The starting design is a nanobody of 119 residues, directed against a DUF1883 domain-containing protein from Citrobacter.

Target sequence: MSHIHSREHMDDGNVVTVQCSHQINVLLMDDSNYSSYKRGGRCTYYGGFYERFPANIAVPHSGFWNVVLALPAGHRANIRYSINVI

Starting nanobody sequence: QVKLQESGGGLVQPGESLTLSCAVSVRLFTISILGWYRQAPGKQREMVASINIFGVTNYLDSVKGRFTVSRDNTKNTVKLQMNSLKPEDTAIYYCNAVRNRGPKNYDYWGQGTQVTVSS

Predicted complex (target, then binder):
Amino acid sequence: MSHIHSREHMDDGNVVTVQCSHQINVLLMDDSNYSSYKRGGRCTYYGGFYERFPANIAVPHSGFWNVVLALPAGHRANIRYSINVI
Amino acid sequence: QVKLQESGGGLVQPGESLTLSCAVSVRLFTISILGWYRQAPGKQREMVASINIFGVTNYLDSVKGRFTVSRDNTKNTVKLQMNSLKPEDTAIYYCNAVRNRGPKNYDYWGQGTQVTVSS
């Protein structure tokens, strides 16, 4: 199972900005939803599949958030990326 | 909107195998969870197998080791390989897709395909 994961504290009003060399799922989720996601369970997240960048996702409320960049299952690639919170 | 179309159901003898297939009208990369549910007469619909965008699978305990869910992103199809079928597996099988939009999940369902395992 291969994905890029970054966990950071973010404030209401922040925006997660992602640049990436590949079309990819860019997801933003809280800790409990990230745990469910890893187990293959139902969860909620913001974002989705992006074909063009930057991908911008508004932070819904203050707290710790998990940013996930995920290639489709079974794919591997050498990905160049950046994740910024502004 | 996601359209789902199942195929591959039928009547089989105990111990035989079937492969169910589900054609999905959108790219599978945009779907959070793909899965198979079943409903036997007088029973609640139950999850049988699921696969998420990472490829993590979950199975109903009674089908583990006999059923395998898989996806083909290039053909936009989800399959359920059902081996060692038992009369208890008799049900209508439904393909399911979960699409996530922020704080909401949206479920899409196929029309179902009948699987009957004779006793």

Residues are numbered sequentially along each chain, not by an antibody scheme. All structures and binding changes described here are computed predictions, not experimental observations.

The nanobody sits on the target with all three of its binding loops. In CDR1, Arg27 forms a salt bridge with the target's Glu51, and Phe29 lies against the target's Phe49 and Pro72. CDR2 meets the helix carrying the target's Tyr37 and Arg39, while CDR3 runs along the target's loop from Arg42 to Tyr46. Each trial changes the parent sequence, meaning the best design so far, and is judged against it.

Trial 1 puts threonine in place of Ser32 in CDR1 and phenylalanine in place of Asn58 in CDR2. The serine rests on the target's Tyr45, and the asparagine hydrogen-bonds to the backbone of the target's Arg39 and Gly40. It would seem that these changes leave predicted affinity much lower, and they are dropped. No reliable bound structure emerges. Phenylalanine cannot make the asparagine's hydrogen bonds, a plausible cost, but the two changes are not tested separately.

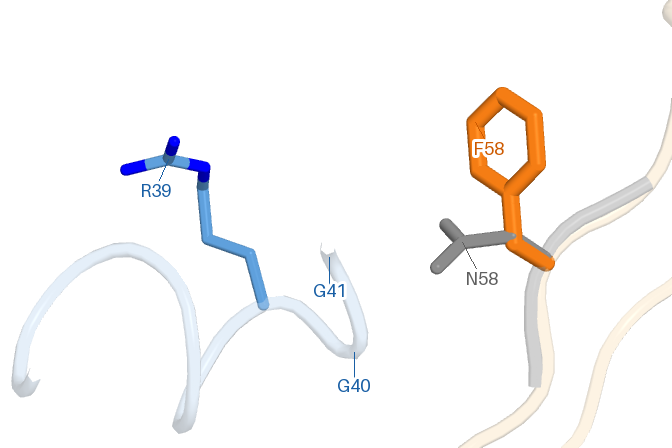
Phenylalanine in place of Asn58, laid onto the earlier design's pose near the target's Arg39, Gly40 and Gly41, with the old side chain gray, the new one orange and target residues blue. In every panel, a dashed line is a polar contact in that particular model; the text goes by what most predictions agree on, which may be fewer bonds.

Trial 2 puts leucine in place of Phe29 in CDR1, whose ring touches the target's Phe49 and Pro72 while its backbone hydrogen-bonds to the target's Asn25. This variant yields a predicted gain in affinity and becomes the parent sequence. Leucine keeps the same contacts, so they do not explain the gain. Perhaps a smaller hydrophobic side chain fits this patch more easily.

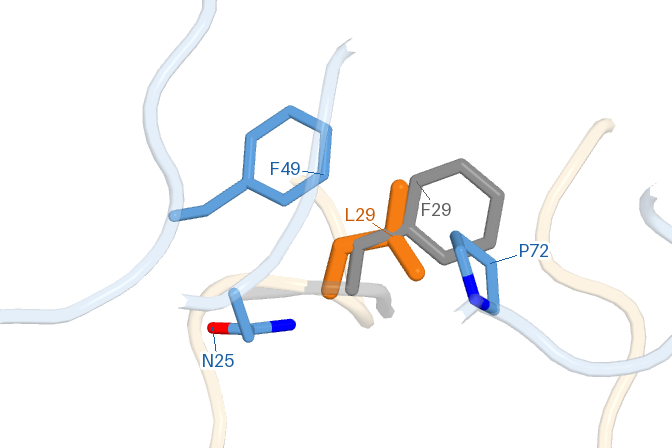
Leucine in place of Phe29, with the target's Asn25, Phe49 and Pro72.

Trial 3 combines glycine in place of Ser32, which lies against the target's Tyr45, with asparagine in place of Asp107, the CDR3 residue that forms a salt bridge with the target's Arg42. Once both are introduced, the modelled interaction weakens sharply, and the parent sequence stays. The variant cannot be placed on the target with confidence. It gives up both a small side chain and a negative charge, and either could matter.

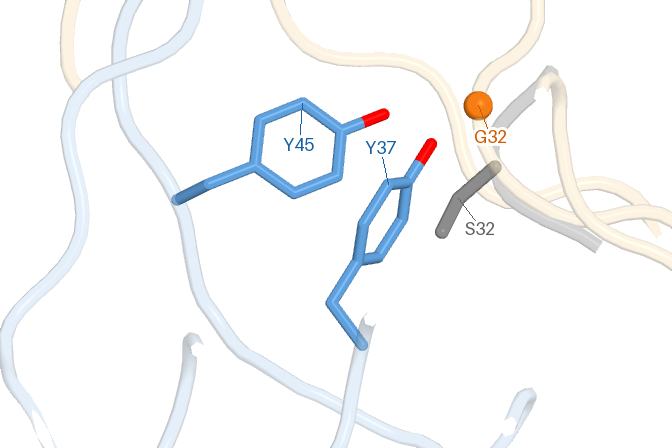
Glycine in place of Ser32, with the target's Tyr37 and Tyr45.

Trial 4 puts tyrosine in place of Asn52 in CDR2. The asparagine hydrogen-bonds to the backbone of the target's Tyr37 and nestles against the target's Gly40. The variant is expected to lose much of its affinity and is set aside. Its position on the target is uncertain, but a large ring probably cannot reproduce a short amide's close approach to the backbone.

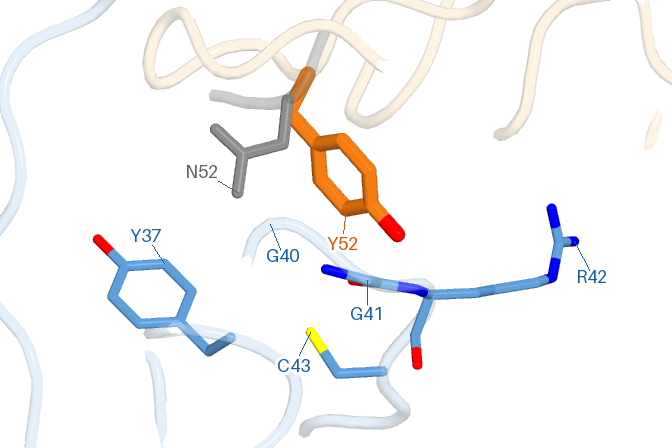
Tyrosine in place of Asn52, with the target's Tyr37 and Gly40 to Cys43.

Trial 5 puts leucine in place of Asn100 in CDR3, which hydrogen-bonds to the backbone of the target's Cys43 and touches the target's Tyr45. Predicted affinity for the target is far worse, so the asparagine stays. The model finds no convincing arrangement for the complex. Leucine is close to asparagine in size but nonpolar, which suggests that a polar group matters beside this stretch of backbone.

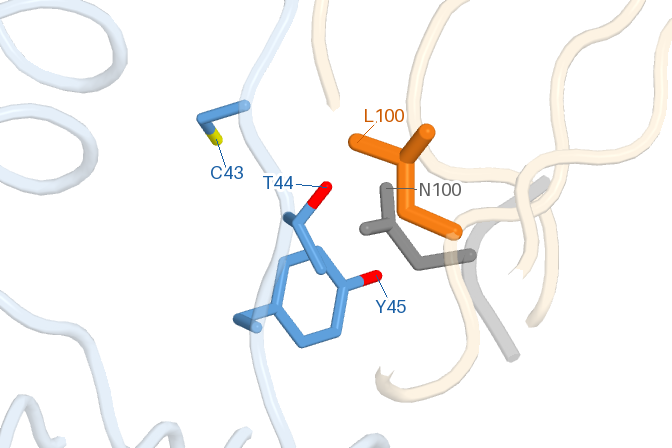
Leucine in place of Asn100, with the target's Cys43, Thr44 and Tyr45.

Trial 6 tests asparagine in place of Asp107 alone, at the salt bridge with the target's Arg42. It would seem that this leaves computed affinity much lower, and it is not kept. Again there is no dependable bound structure. Asparagine preserves the shape of aspartate while removing its charge, so the charge pairing is probably what counts. This change alone could account for the result of trial 3, which therefore says little about glycine at position 32.

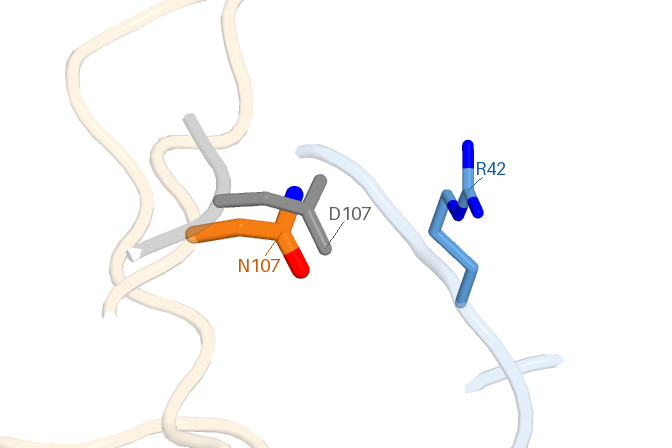
Asparagine in place of Asp107, with the target's Arg42.

Trial 7 puts aspartate in place of Gly55 in CDR2 and glycine in place of Pro103 in CDR3. Gly55 has no lasting contact with the target, and Pro103 leans on the target's Tyr46. The pair brings a predicted gain in affinity, and both changes enter the parent sequence. Asp55 also makes no steady contact. Gly103 now forms a backbone-to-backbone hydrogen bond with the target's Tyr45, while the binder's Asn100 loses its bond to the target's Cys43. Glycine is flexible and has the backbone NH that proline lacks, which may let CDR3 settle along the target's loop. Still, neither change can be credited alone.

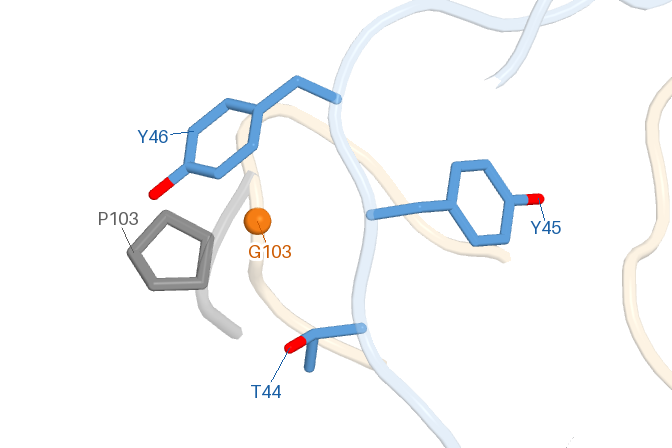
Glycine in place of Pro103, with the target's Thr44, Tyr45 and Tyr46.

Trial 8 puts histidine in place of Asn52 and asparagine in place of Ile53. Asn52 bonds to the backbone of the target's Tyr37 and touches its Gly40, while Ile53 rests against that same tyrosine. With these changes introduced, the predicted interaction weakens greatly, and neither is kept. His52 still touches Gly40 but lacks the hydrogen bond. Asn53 trades its hydrophobic contact for hydrogen bonds with the target's Asn25 and Ala73. CDR1 is affected too, with Arg27 leaving the target's Phe49 and Leu29 losing its bond to Asn25. The new polar contacts apparently do not repay these losses, though the blame cannot be divided between the changes.

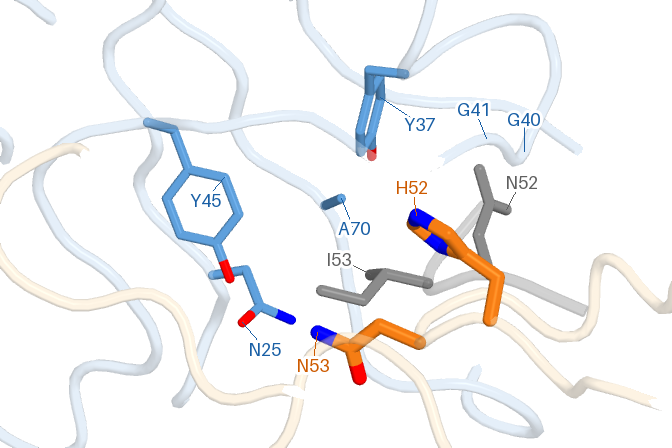
Histidine in place of Asn52 and asparagine in place of Ile53, with target residues including Asn25, Tyr37 and Gly40.

Trial 9 puts tyrosine in place of Asn100, which in the present parent sequence lies against the target's Tyr45. This variant is predicted to lose a great deal of affinity and is discarded. Tyr100 touches the target's Thr44 and Tyr45 and hydrogen-bonds to the latter's backbone, and the binder's Ser32 gains a bond to Tyr45 as well. However, the binder's Gly103 loses its backbone bond, and its Ile33 and Asn52 slip off the target's Gly41 and Gly40, respectively. The likely lesson is that local gains can come at the expense of the surrounding fit.

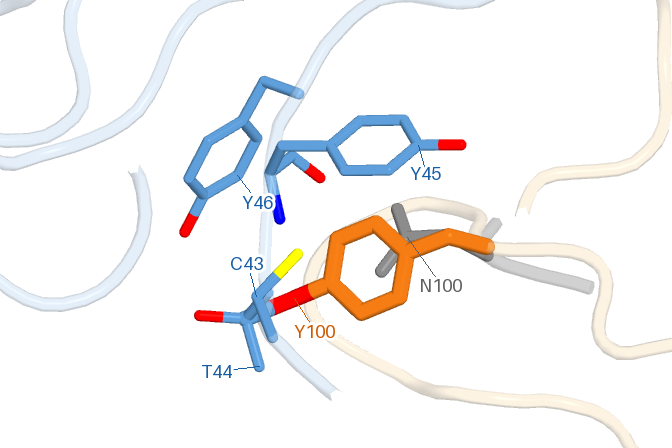
Tyrosine in place of Asn100, with the target's Cys43 to Tyr46.

Trial 10 puts glutamine in place of Ser32, beside the target's Tyr45. Predicted affinity is roughly maintained, and the parent sequence stands. Glutamine keeps the Tyr45 contact and reaches the target's Cys43, hydrogen-bonding to its backbone. Elsewhere, the binder's Thr30 meets the target's Phe49, and its Val56 leaves the target's Arg39. There seems to be room for a longer polar side chain here, without any clear benefit.

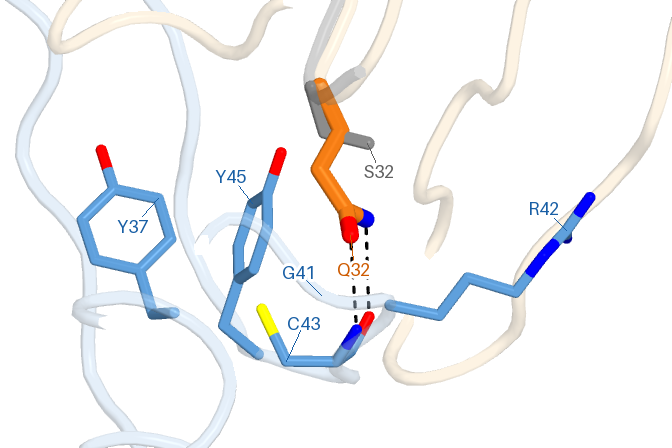
Glutamine in place of Ser32, with target residues including Cys43 and Tyr45.

Trial 11 returns to leucine in place of Asn100, the neighbor of the target's Tyr45, now in a parent sequence carrying Asp55 and Gly103. It would seem that this leaves predicted affinity far lower, and it is rejected. Leucine still touches Tyr45, and the binder's Arg27 gains a hydrogen bond to the target's Gln23. Yet the binder loses the same contacts as in trial 9, at Gly103, Ile33 and Asn52. Since two different substitutes cause the same disturbance, the small, polar asparagine probably helps seat the loops around it.

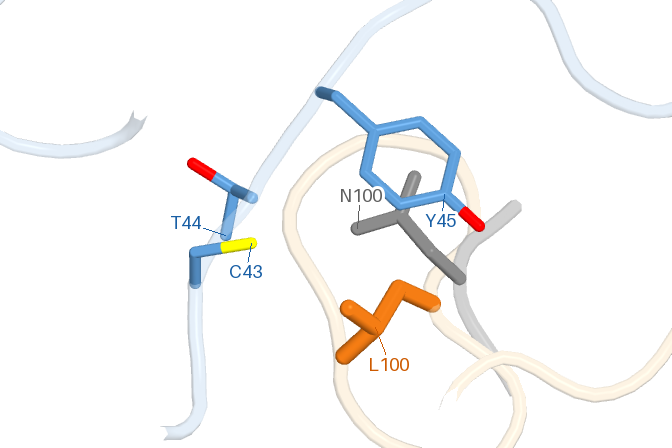
Leucine in place of Asn100, with the target's Cys43, Thr44 and Tyr45.

Trial 12 puts tyrosine in place of Ser32, next to the target's Tyr45, and lysine in place of Asp107, the partner of the target's Arg42. The result is a large predicted loss of affinity, and the parent sequence is retained. No trustworthy complex is obtained. Lysine would set a positive charge against the arginine, and merely neutralizing this position was already costly. The tyrosine may add crowding, but its own effect is unknown.

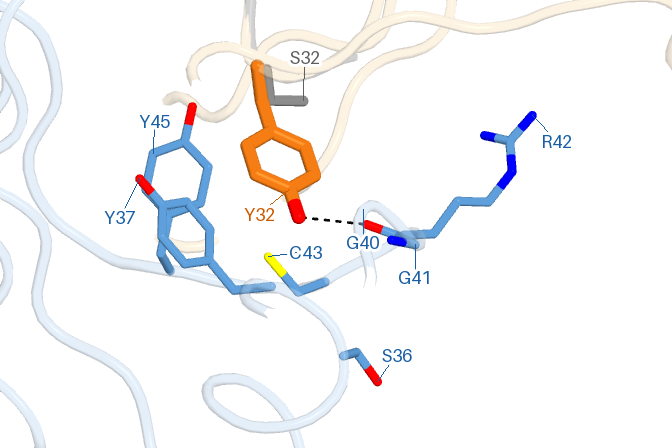
Tyrosine in place of Ser32, with target residues including Tyr37, Arg42 and Tyr45.

Trial 13 puts arginine in place of Gly102 in CDR3, which only grazes the target's Tyr45 and Tyr46. Once it is introduced, the modelled interaction persists essentially unaltered, and the change is not adopted. Arginine brushes the same tyrosines just as lightly, although the binder's Asn52 loses touch with the target's Gly40. Tolerance of so large a side chain suggests that it points away from the interface.

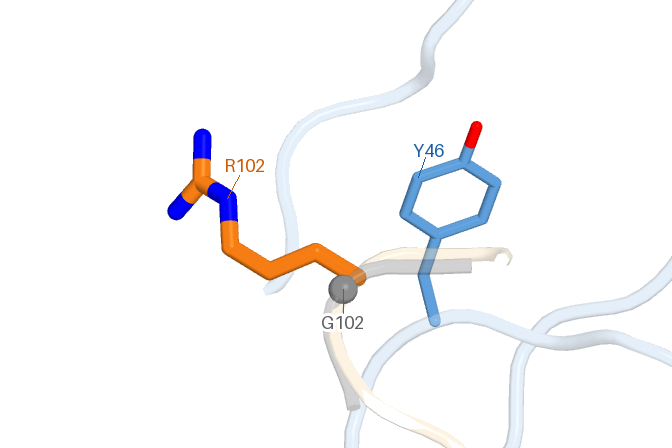
Arginine in place of Gly102, with the target's Tyr46.

Trial 14 puts valine in place of Ile53, which rests against the target's Tyr37. The variant is expected to keep about the affinity of the parent sequence, so isoleucine remains. Valine holds the same contact, and the binder's Thr30 picks up the target's Phe49. Both side chains are branched and hydrophobic, and isoleucine's extra carbon appears to contribute little.

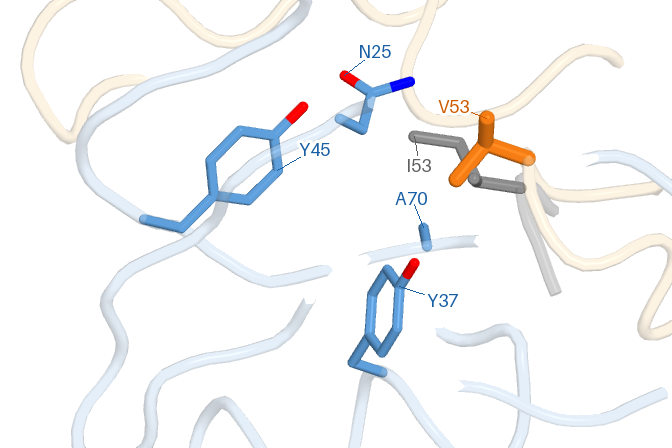
Valine in place of Ile53, with the target's Asn25, Tyr37, Tyr45 and Ala70.

Trial 15 puts isoleucine in place of Phe54 in CDR2, whose ring sits among the target's His3, Tyr37, Val68 and Ala70. Predicted affinity improves, and this variant becomes the parent sequence. Isoleucine keeps His3, Tyr37 and Ala70, gives up Val68 and reaches the target's Met1, while the binder's Ile53 comes away from Tyr37. A compact aliphatic side chain may suit this largely hydrophobic hollow better than a flat ring, though the contacts alone do not establish that.

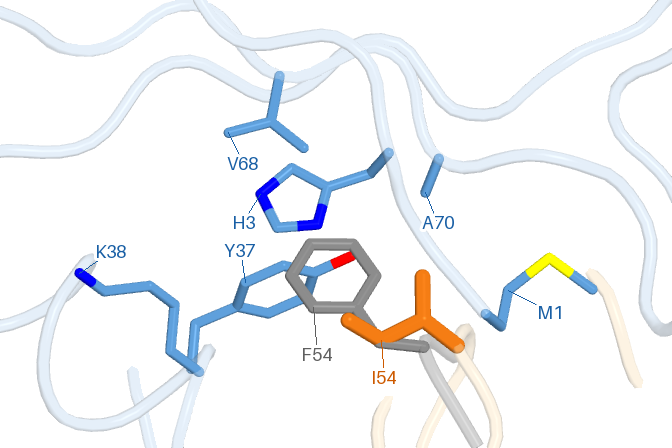
Isoleucine in place of Phe54, with the target's Met1, His3, Tyr37, Lys38, Val68 and Ala70.

Trial 16 puts proline in place of Leu29 and aspartate in place of Asn100. Leu29 touches the target's Phe49 and bonds through its backbone to the target's Asn25. Asn100 now both touches the target's Tyr45 and hydrogen-bonds to its backbone. It would seem that the pair leaves predicted affinity lower, and both changes are dropped. These contacts all survive, with Pro29 adding the target's Pro72 and Asp100 its Thr44, so they do not explain the decline. A stiffer CDR1 or a partly buried charge could be responsible.

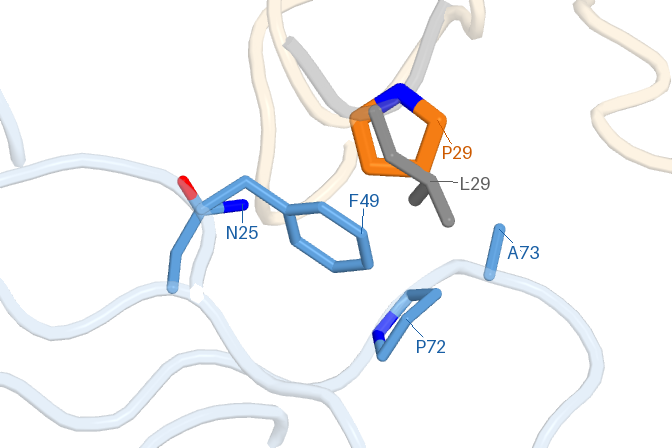
Proline in place of Leu29, with the target's Asn25, Phe49, Pro72 and Ala73.

Trial 17 puts isoleucine in place of Asn52, which bonds to the backbone of the target's Tyr37 and lies against its Gly40. This gives a predicted loss of affinity, and the asparagine is kept. Isoleucine touches both residues but cannot make the hydrogen bond, and the binder's Ile54 and Val56 lose the target's Met1 and Arg39, respectively. Together with the tyrosine and histidine variants, this points to a need for a small amide that can reach the backbone.

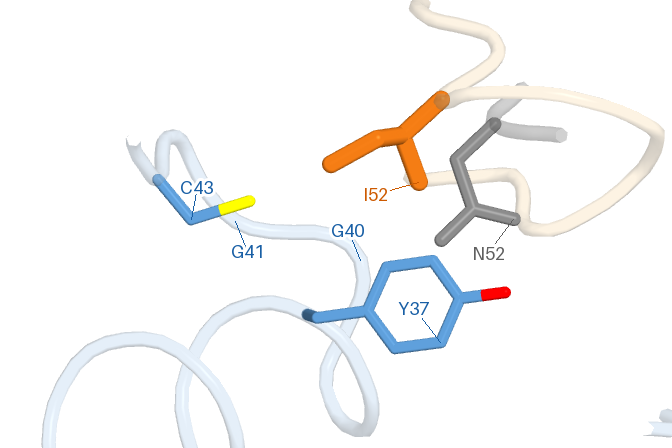
Isoleucine in place of Asn52, with the target's Tyr37, Gly40, Gly41 and Cys43.

The best design overall is the one from trial 15. It carries leucine in place of Phe29, isoleucine in place of Phe54, aspartate in place of Gly55 and glycine in place of Pro103. It is predicted to bind far better than the starting design, and its interface is modelled with confidence.

Final nanobody sequence: QVKLQESGGGLVQPGESLTLSCAVSVRLLTISILGWYRQAPGKQREMVASINIIDVTNYLDSVKGRFTVSRDNTKNTVKLQMNSLKPEDTAIYYCNAVRNRGGKNYDYWGQGTQVTVSS

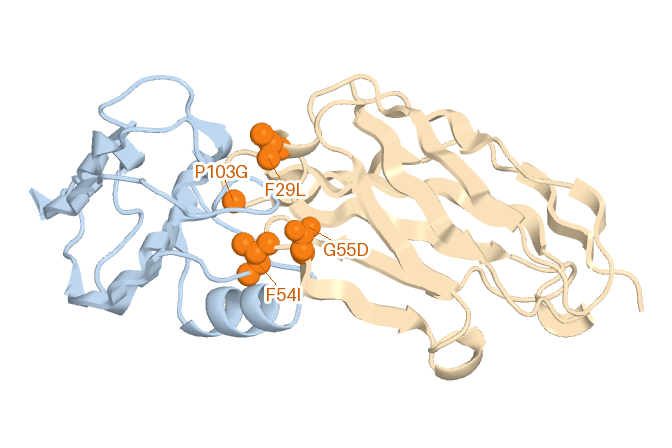
The whole final complex, with the target pale blue, the binder pale orange and the side chains that differ from the start shown as orange spheres.

Against this target, the predictions favor small polar side chains facing exposed backbone. The binder's Asn52 serves the target's Tyr37, and its Asn100 serves the target's Tyr45. Its Asn58 and Asn105 bond similarly to the target's Arg39 to Gly40 stretch and Cys43, though neither was changed alone. A negative charge at binder position 107, opposite the target's Arg42, is strongly favored. The salt bridge from the binder's Arg27 to the target's Glu51 persists but is untested.

At the hydrophobic patches, the predictions prefer medium aliphatic side chains to phenylalanine: leucine at binder position 29 against the target's Phe49, and isoleucine at 54 against its Tyr37 and Ala70. Glycine at 103 allows backbone pairing with the target's Tyr45, although its advantage is seen only together with Asp55. The binder tolerates glutamine at 32, valine at 53 and arginine at 102 without gain. The changes to avoid are neutralizing or reversing the charge at 107, and putting bulky or nonpolar side chains at 52 or 100, even when they offer new contacts.